Engineer: What surface does this minibinder cover on its target, a bacterial CYTH domain-containing protein?

The target sequence is: MGFEKWEPQPEFERFPASVTIVQSRLIRLPSPVASMLRLRGKSSANLYYDKKRKVIGIRALDRKEEGAAKIRQSGKSTSLHVPSFFRSYEIEIPGIKRFHCWYDEKERMAMIDISRPSPRGRPAGT

The starting binder is: SLERELRENLSNLAALRRHLEEVGVEVDPRVYELVERVFRIDPRAEDVINSLDDITDSVLDVMDAETEEERREAREEAQRRIAKARRIAERRLQ

Predicted starting complex, target first:
């Protein structure tokens, strides 16, 4: 007979990297994700928003510029506290949500797709 | 406006309280009362706001912990950051 027991694959946790956004205030990236997005070790960034696609762009700066968002670094995470950015674009993200992210080589910045939240939990063994 | 910022900060504080409860970090209710009092005096208290964001980072560490040891350590760090937020709030209220 031809049916097989379905086993959840350990590799299901190979979903694209994700970013956590808290209460339209805090953007938090685990350190491996921050490294992939070229944000690790940086202290400031410019923020961009594509309203049509609902994509947030983050471009790290080599030097501080007036008005740039501060990047906070710790051993386990990289974060930006940017409530004014969310307010300016009227972006409402209640609670704690996770979103897919990637690094865009053409635009040279991190991209976060906030059009649809991704599943909760960390891919690598929550 | 200052009224809007106050409302936002109090809402965020209430959400943080819920998040801490969800991850099993017990907090003396007086801490929330002290922080609320600070925000009613200075809705833009940057040092207090930053300290709450640090606590939120620790909540996320608890949620993301892979082992019970990591989870315990994250909860302990959350408690240290709560104590720091309490000290900052107390200093502002003197």
């Amino acid at each position: 007979m031809g049916f097989e027991k379905w086993e959840p694959q350990p590799e299901f946790e190979r979903f694209p990297a994700s970013v956590t956004i808290v209460q339209s205030r805090l953007i938090r990236l685990p350190s491996p994700v921050a490294s992939m997005l070229r944000l690790r070790g940086k202290s400031s960034a410019n923020l961009y928003y594509d309203k049509k696609r609902k994509v947030i762009g983050i471009r790290a700066l080599d030097r501080k510029e007036e008005g740039a968002a501060k990047i906070r670094q710790s051993g386990k995470s990289t974060s930006l506290h940017v409530p004014s950015f969310f307010r300016s674009y009227e972006i409402e993200i209640p609670g704690i949500k996770r979103f897919h992210c990637w690094y865009d080589e053409k635009e040279r910045m991190a991209m976060i797709d906030i059009s649809r939240p991704s599943p909760r939990g960390r891919p690598a063994g929550t | 406006s200052l009224e809007r910022e106050l409302r936002e900060n109090l809402s965020n504080l209430a959400a943080l309280r819920r998040h801490l409860e969800e991850v099993g970090v017990e907090v003396d209710p007086r801490v929330y009362e002290l922080v609320e009092r600070v925000f009613r005096i200075d809705p833009r208290a940057e040092d207090v706001i930053n300290s709450l964001d640090d606590i939120t980072d620790s909540v996320l560490d608890v949620m993301d912990a892979e082992t019970e040891e990591e989870r315990r350590e994250a909860r302990e760090e959350a408690q240290r950051r709560i104590a720091k937020a309490r000290r900052i709030a107390e200093r502002r209220l003197q």

Analyst: Its first and third helices lie across a surface made mostly of strands, where arginines mingle with nonpolar side chains. All structures and outcomes here are computed rather than measured, and real binding may differ. Each step is compared with the reference, the best design so far.

Engineer: Binder His19, in helix 1, rests against target Ile96. H19M would impair recognition of the target. True?

Analyst: True, recognition is predicted to suffer. Met19 still meets Ile96, but binder Ala15 loses target Gln23 and binder Leu60 loses target Thr20, which may explain the decline.

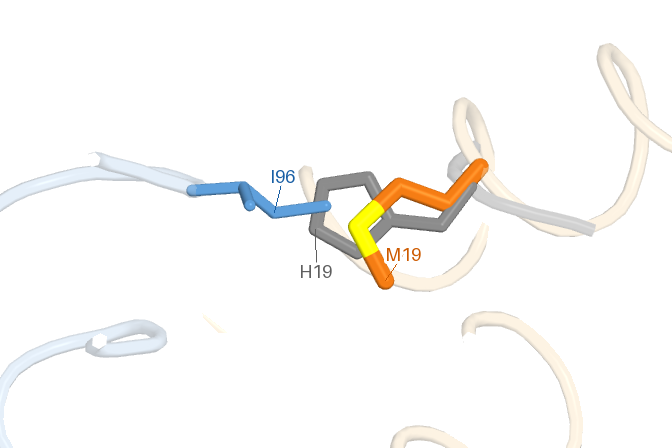
H19M beside target Ile96, with the old side chain gray, the new one orange and target residues blue. Here and below, any dashes link polar atoms that lie close in one sampled model; a bond that most other predictions lack is treated as absent in the text.

Engineer: In helix 3, binder Asp53 forms a salt bridge with target Arg25 and a hydrogen bond with target His81. What is the expected binding outcome of D53K?

Analyst: Probably greatly diminished binding. The binder cannot be placed reliably, so its new contacts are unknown. A positive lysine is plausibly repelled by that arginine.

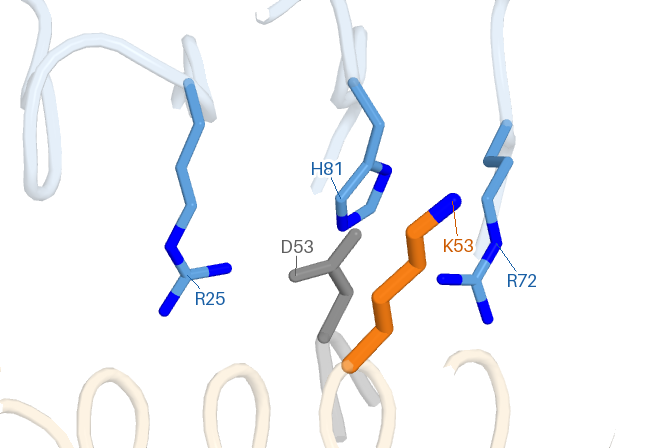
D53K with target Arg25, Arg72 and His81.

Engineer: Binder Glu8, in helix 1, pairs with target Arg87. Should I prioritize E8M when choosing which binders to make?

Analyst: No, deprioritize it; predicted binding falls. Met8 finds no lasting partner and the binder shifts. New contacts, including a salt bridge from binder Arg4 to target Glu92, apparently fail to replace the lost pair.

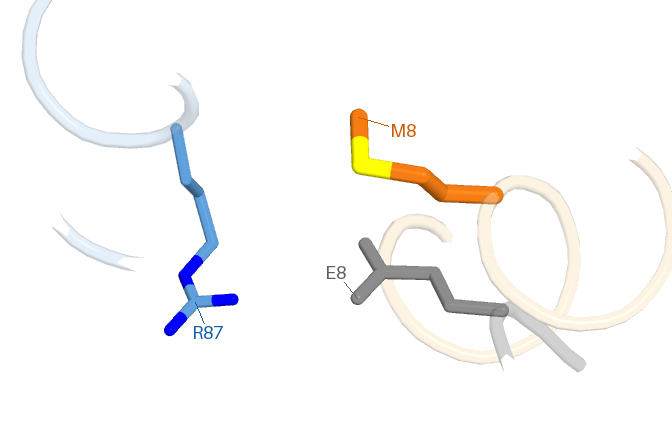
E8M with target Arg87.

Engineer: Could E8L, replacing that same partner of target Arg87, give the binder a tighter hold?

Analyst: No, a looser hold is predicted. Leu8 makes no stable contact, binder Ala15 leaves target Gln23, and binder Asp57 loses its backbone hydrogen bond with target Arg28. Removing the charge again seems costly.

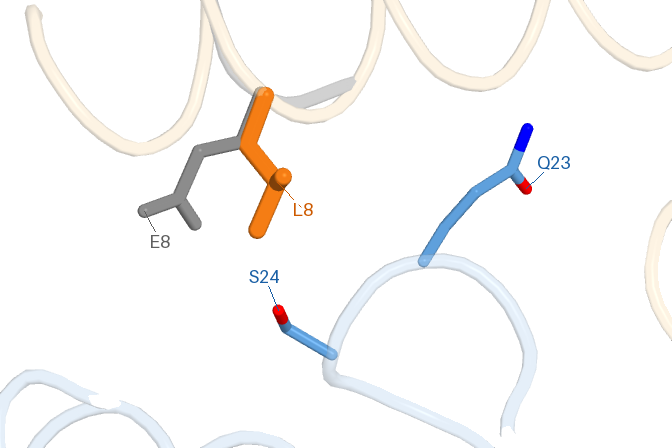
E8L with target Gln23 and Ser24, the old binder overlaid on the new pose.

Engineer: Binder Asp64, in helix 3, bridges target Arg28 and Arg98. D64L would impair recognition. True?

Analyst: True, and the predicted loss is large. No dependable arrangement of the complex emerges. Leucine cannot balance either arginine's charge, which suggests that the aspartate is an anchor.

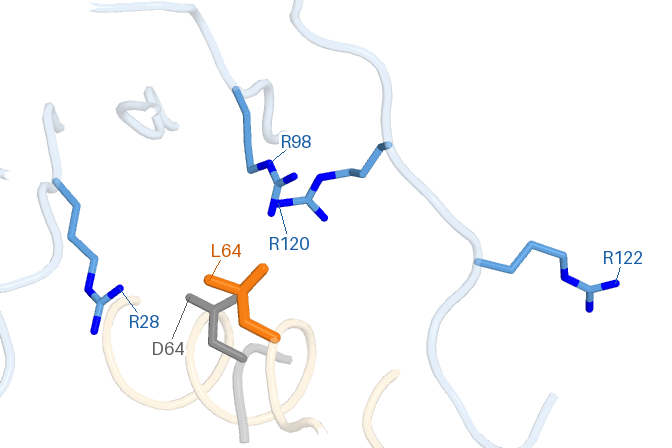
D64L with target Arg28, Arg98, Arg120 and Arg122.

Engineer: On the same helix, binder Asp54 has a salt bridge to target Arg72. What outcome is expected for D54Y?

Analyst: Probably diminished binding. Tyr54 lies against the arginine, while binder Ala15 loses target Gln23. Ring packing appears a poor substitute for charge pairing here.

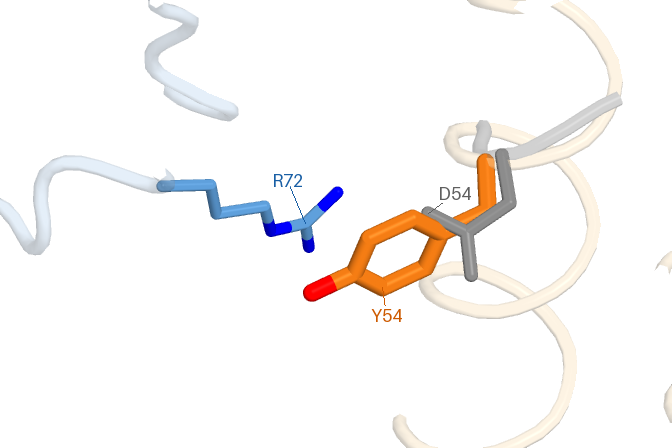
D54Y with target Arg72.

Engineer: Returning to binder Glu8 and its salt bridge with target Arg87, should I prioritize E8Y?

Analyst: No, computed binding falls. Tyr8 hydrogen-bonds to the backbone of target Gln23 and Ser24 and leans on target Arg25, while binder Glu5 takes over the salt bridge. Since methionine, leucine and tyrosine all fare worse, an acid at this particular position seems valuable.

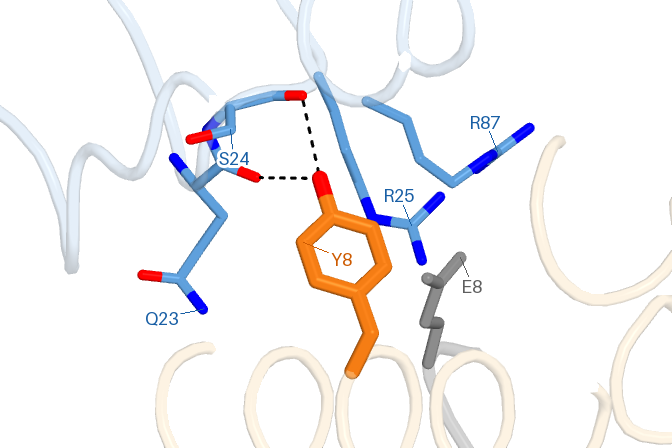
E8Y with target Gln23, Ser24, Arg25 and Arg87.

Engineer: Binder Asp53 engages target Arg25 and His81. Could D53S tighten the hold?

Analyst: No, the modelled hold is looser. Ser53 hydrogen-bonds to both and still touches the histidine, but the salt bridge is gone. This shorter side chain may offer too little in return.

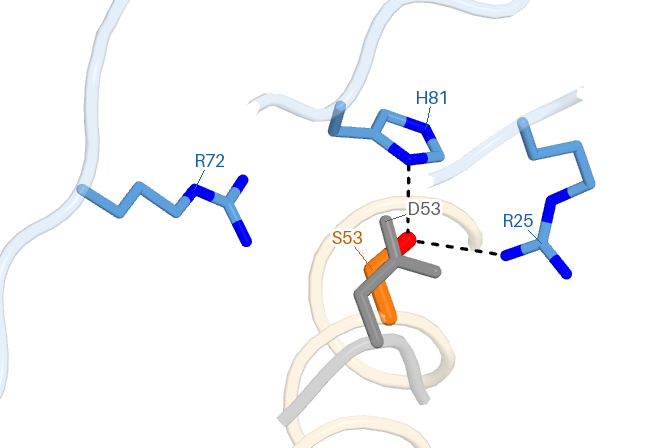
D53S with target Arg25, Arg72 and His81.

Engineer: Binder Asn50, in helix 3, only grazes target Arg72. N50D would impair recognition. True?

Analyst: Not true; predicted recognition stays about steady. Asp50 settles against the arginine and forms a salt bridge, so the contacts don't explain the lack of gain. The starting design remains the reference.

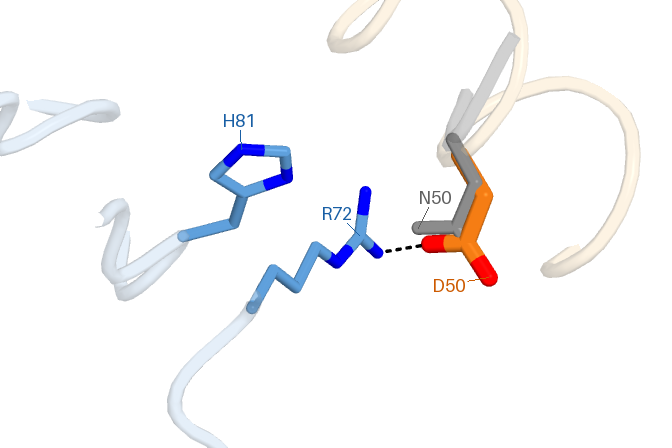
N50D with target Arg72 and His81.

Engineer: What is the expected outcome of D53N, which puts an amide in place of the binder acid contacting target Arg25 and His81?

Analyst: Probably improved binding, so D53N enters the reference. Asn53 hydrogen-bonds to both and packs against target Leu26. Binder Glu46, Ile49 and Asn50 gain contacts with target Lys70, His81 and Arg72, respectively, though binder Asp64 loses its bridge to target Arg28. Asparagine may fit because it keeps the polar bonds, reaches farther than serine and avoids lysine's positive charge.

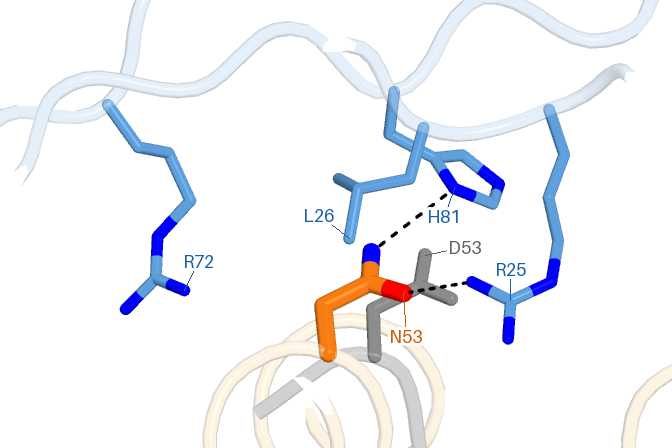
D53N with target Arg25, Leu26, Arg72 and His81.

Engineer: Binder Arg81, in helix 4, brushes target Ser74. Does R81K deserve priority?

Analyst: No particular reason; predicted binding is essentially unchanged, and Arg81 stays. Lys81 has no persistent contact, but there was probably little to lose.

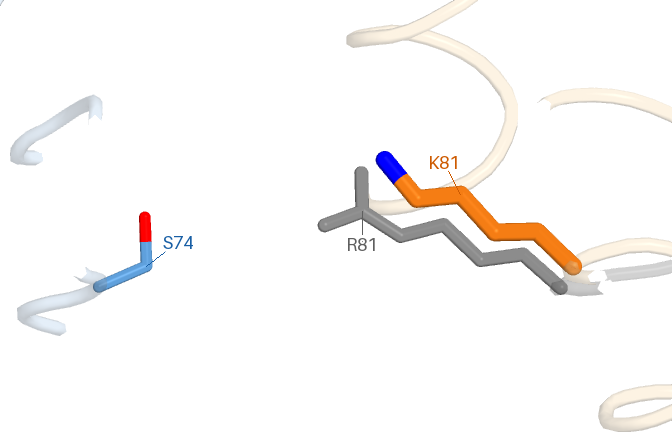
R81K with target Ser74.

Engineer: Binder Arg4, in helix 1, lies against target Arg87 despite their like charges. Could R4H give a tighter hold?

Analyst: No, a looser hold is expected. His4 still touches that arginine and binder Glu8 gains target Pro83, but binder Asn53 loses its hydrogen bond to target His81. That loss may outweigh any relief from repulsion.

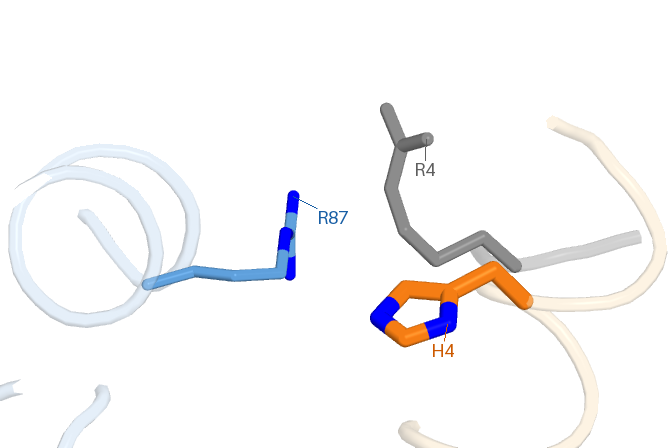
R4H with target Arg87.

Engineer: Binder Ala15, in helix 1, now scarcely reaches target Gln23. A15F would impair recognition. True?

Analyst: Not true; recognition is predicted to improve, and A15F joins the reference. Phe15 spreads over target Val22, Gln23, Gly95 and Ile96, although binder His19 loses its contact with that isoleucine. The ring likely covers a largely nonpolar patch that alanine leaves open.

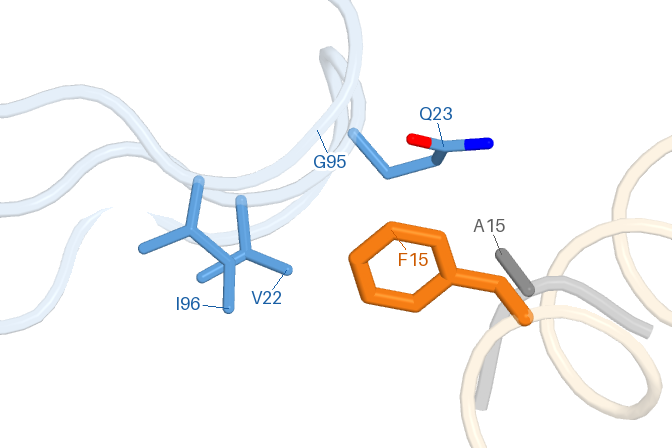
A15F with target Val22, Gln23, Gly95 and Ile96.

Engineer: Binder Gln79, in helix 4, has no regular partner on the target. What should I expect from Q79R?

Analyst: Probably unchanged binding, so the replacement is not kept. Arg79 finds no partner either, presumably because it sits outside the interface.

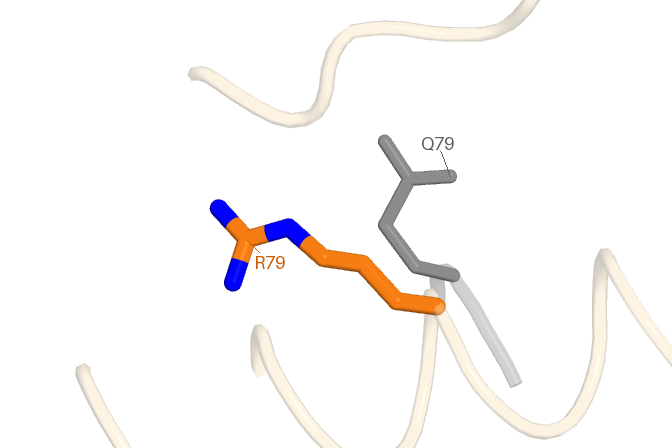
Q79R, with no target residue near enough to draw.

Engineer: Binder Ile49, in helix 3, rests on target His81. Should I prioritize I49Q?

Analyst: No, deprioritize it; modelled binding falls. Gln49 only skims target Arg25, and binder Glu46, Asn50 and Asn53 lose contacts with target Lys70, Arg72 and Leu26, respectively. Binder Asp57 and Leu60 gain contacts, but isoleucine's nonpolar packing may be what seats this end of the helix.

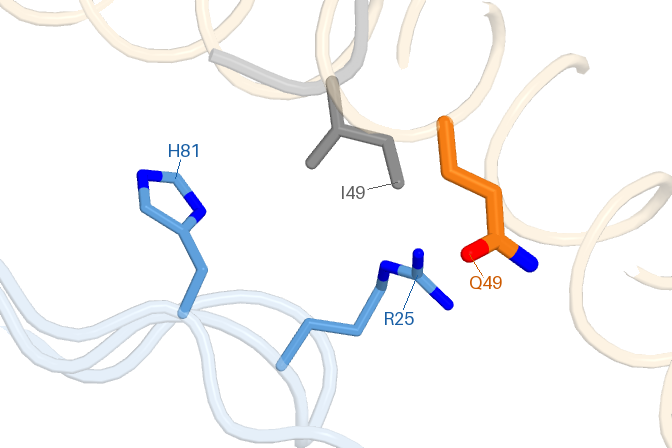
I49Q with target Arg25 and His81.

Engineer: Binder Glu5, in helix 1, makes no sustained target contact. Could E5F strengthen the hold?

Analyst: No, the predicted hold is much looser. Phe5 also lacks a partner, and binder Glu46, Asn50 and Asn53 lose the same contacts as in the previous step. The effect may be indirect; local contacts don't explain its size.

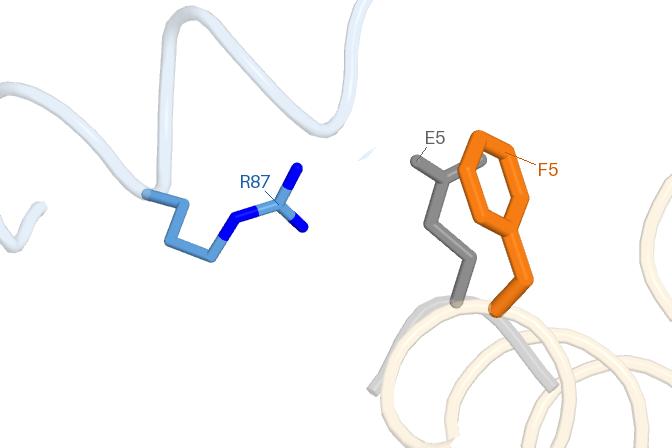
E5F with target Arg87.

Engineer: Binder Asp57, in helix 3, has a salt bridge to target Arg28 and a hydrogen bond to target Ser77. D57L would impair recognition. True?

Analyst: Not true; predicted recognition improves greatly, and the replacement is kept. Leu57 packs against target Arg28, Ser77 and Ser79. Binder Leu60 picks up target Val22, and binder Asp64 regains its bridge to Arg28. Leucine may fit along the arginine's hydrocarbon stem while neighboring acids satisfy its charge.

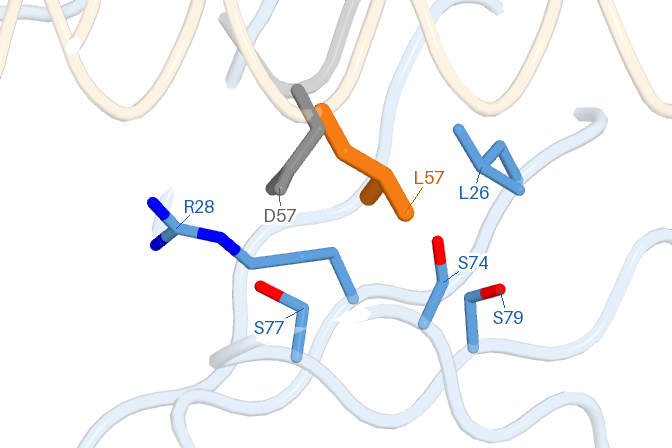
D57L with target Leu26, Arg28, Ser74, Ser77 and Ser79.

Engineer: Which design comes out best overall?

Analyst: The one carrying A15F/D53N/D57L, which is predicted to bind far better than the start and has a confidently modelled interface.

Its sequence is: SLERELRENLSNLAFLRRHLEEVGVEVDPRVYELVERVFRIDPRAEDVINSLNDITLSVLDVMDAETEEERREAREEAQRRIAKARRIAERRLQ

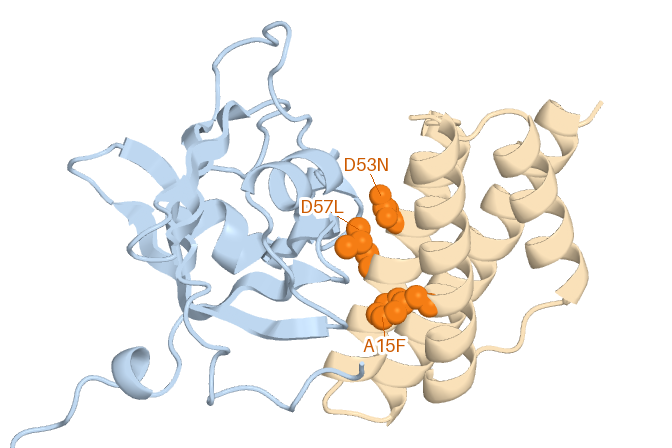
The final complex, with the target pale blue, the binder pale orange and the A15F/D53N/D57L side chains as orange spheres.

Engineer: What does this target want from a binder?

Analyst: The predictions favor a nonpolar center flanked by well-placed acids. On the binder, that means an aromatic ring at position 15, leucine at 57 and isoleucine at 49. Binder Thr56, Leu60 and Met63 add packing across target Thr20, Val22, Leu26 and Ile96, though no step tests them. At binder position 53, neutral asparagine is preferred for hydrogen bonding to target Arg25 and His81.

They also favor keeping binder Glu8 opposite target Arg87, binder Asp54 opposite target Arg72, and especially binder Asp64 opposite target Arg28 and Arg98. They disfavor nonpolar or aromatic replacements of those acids, along with lysine or serine at binder position 53, glutamine at 49, methionine at 19, histidine at 4 and phenylalanine at 5. Each salt bridge needs judging in its own setting: adding one at binder position 50 brings no predicted gain, while giving up those at 53 and 57 pays when the new side chain fits.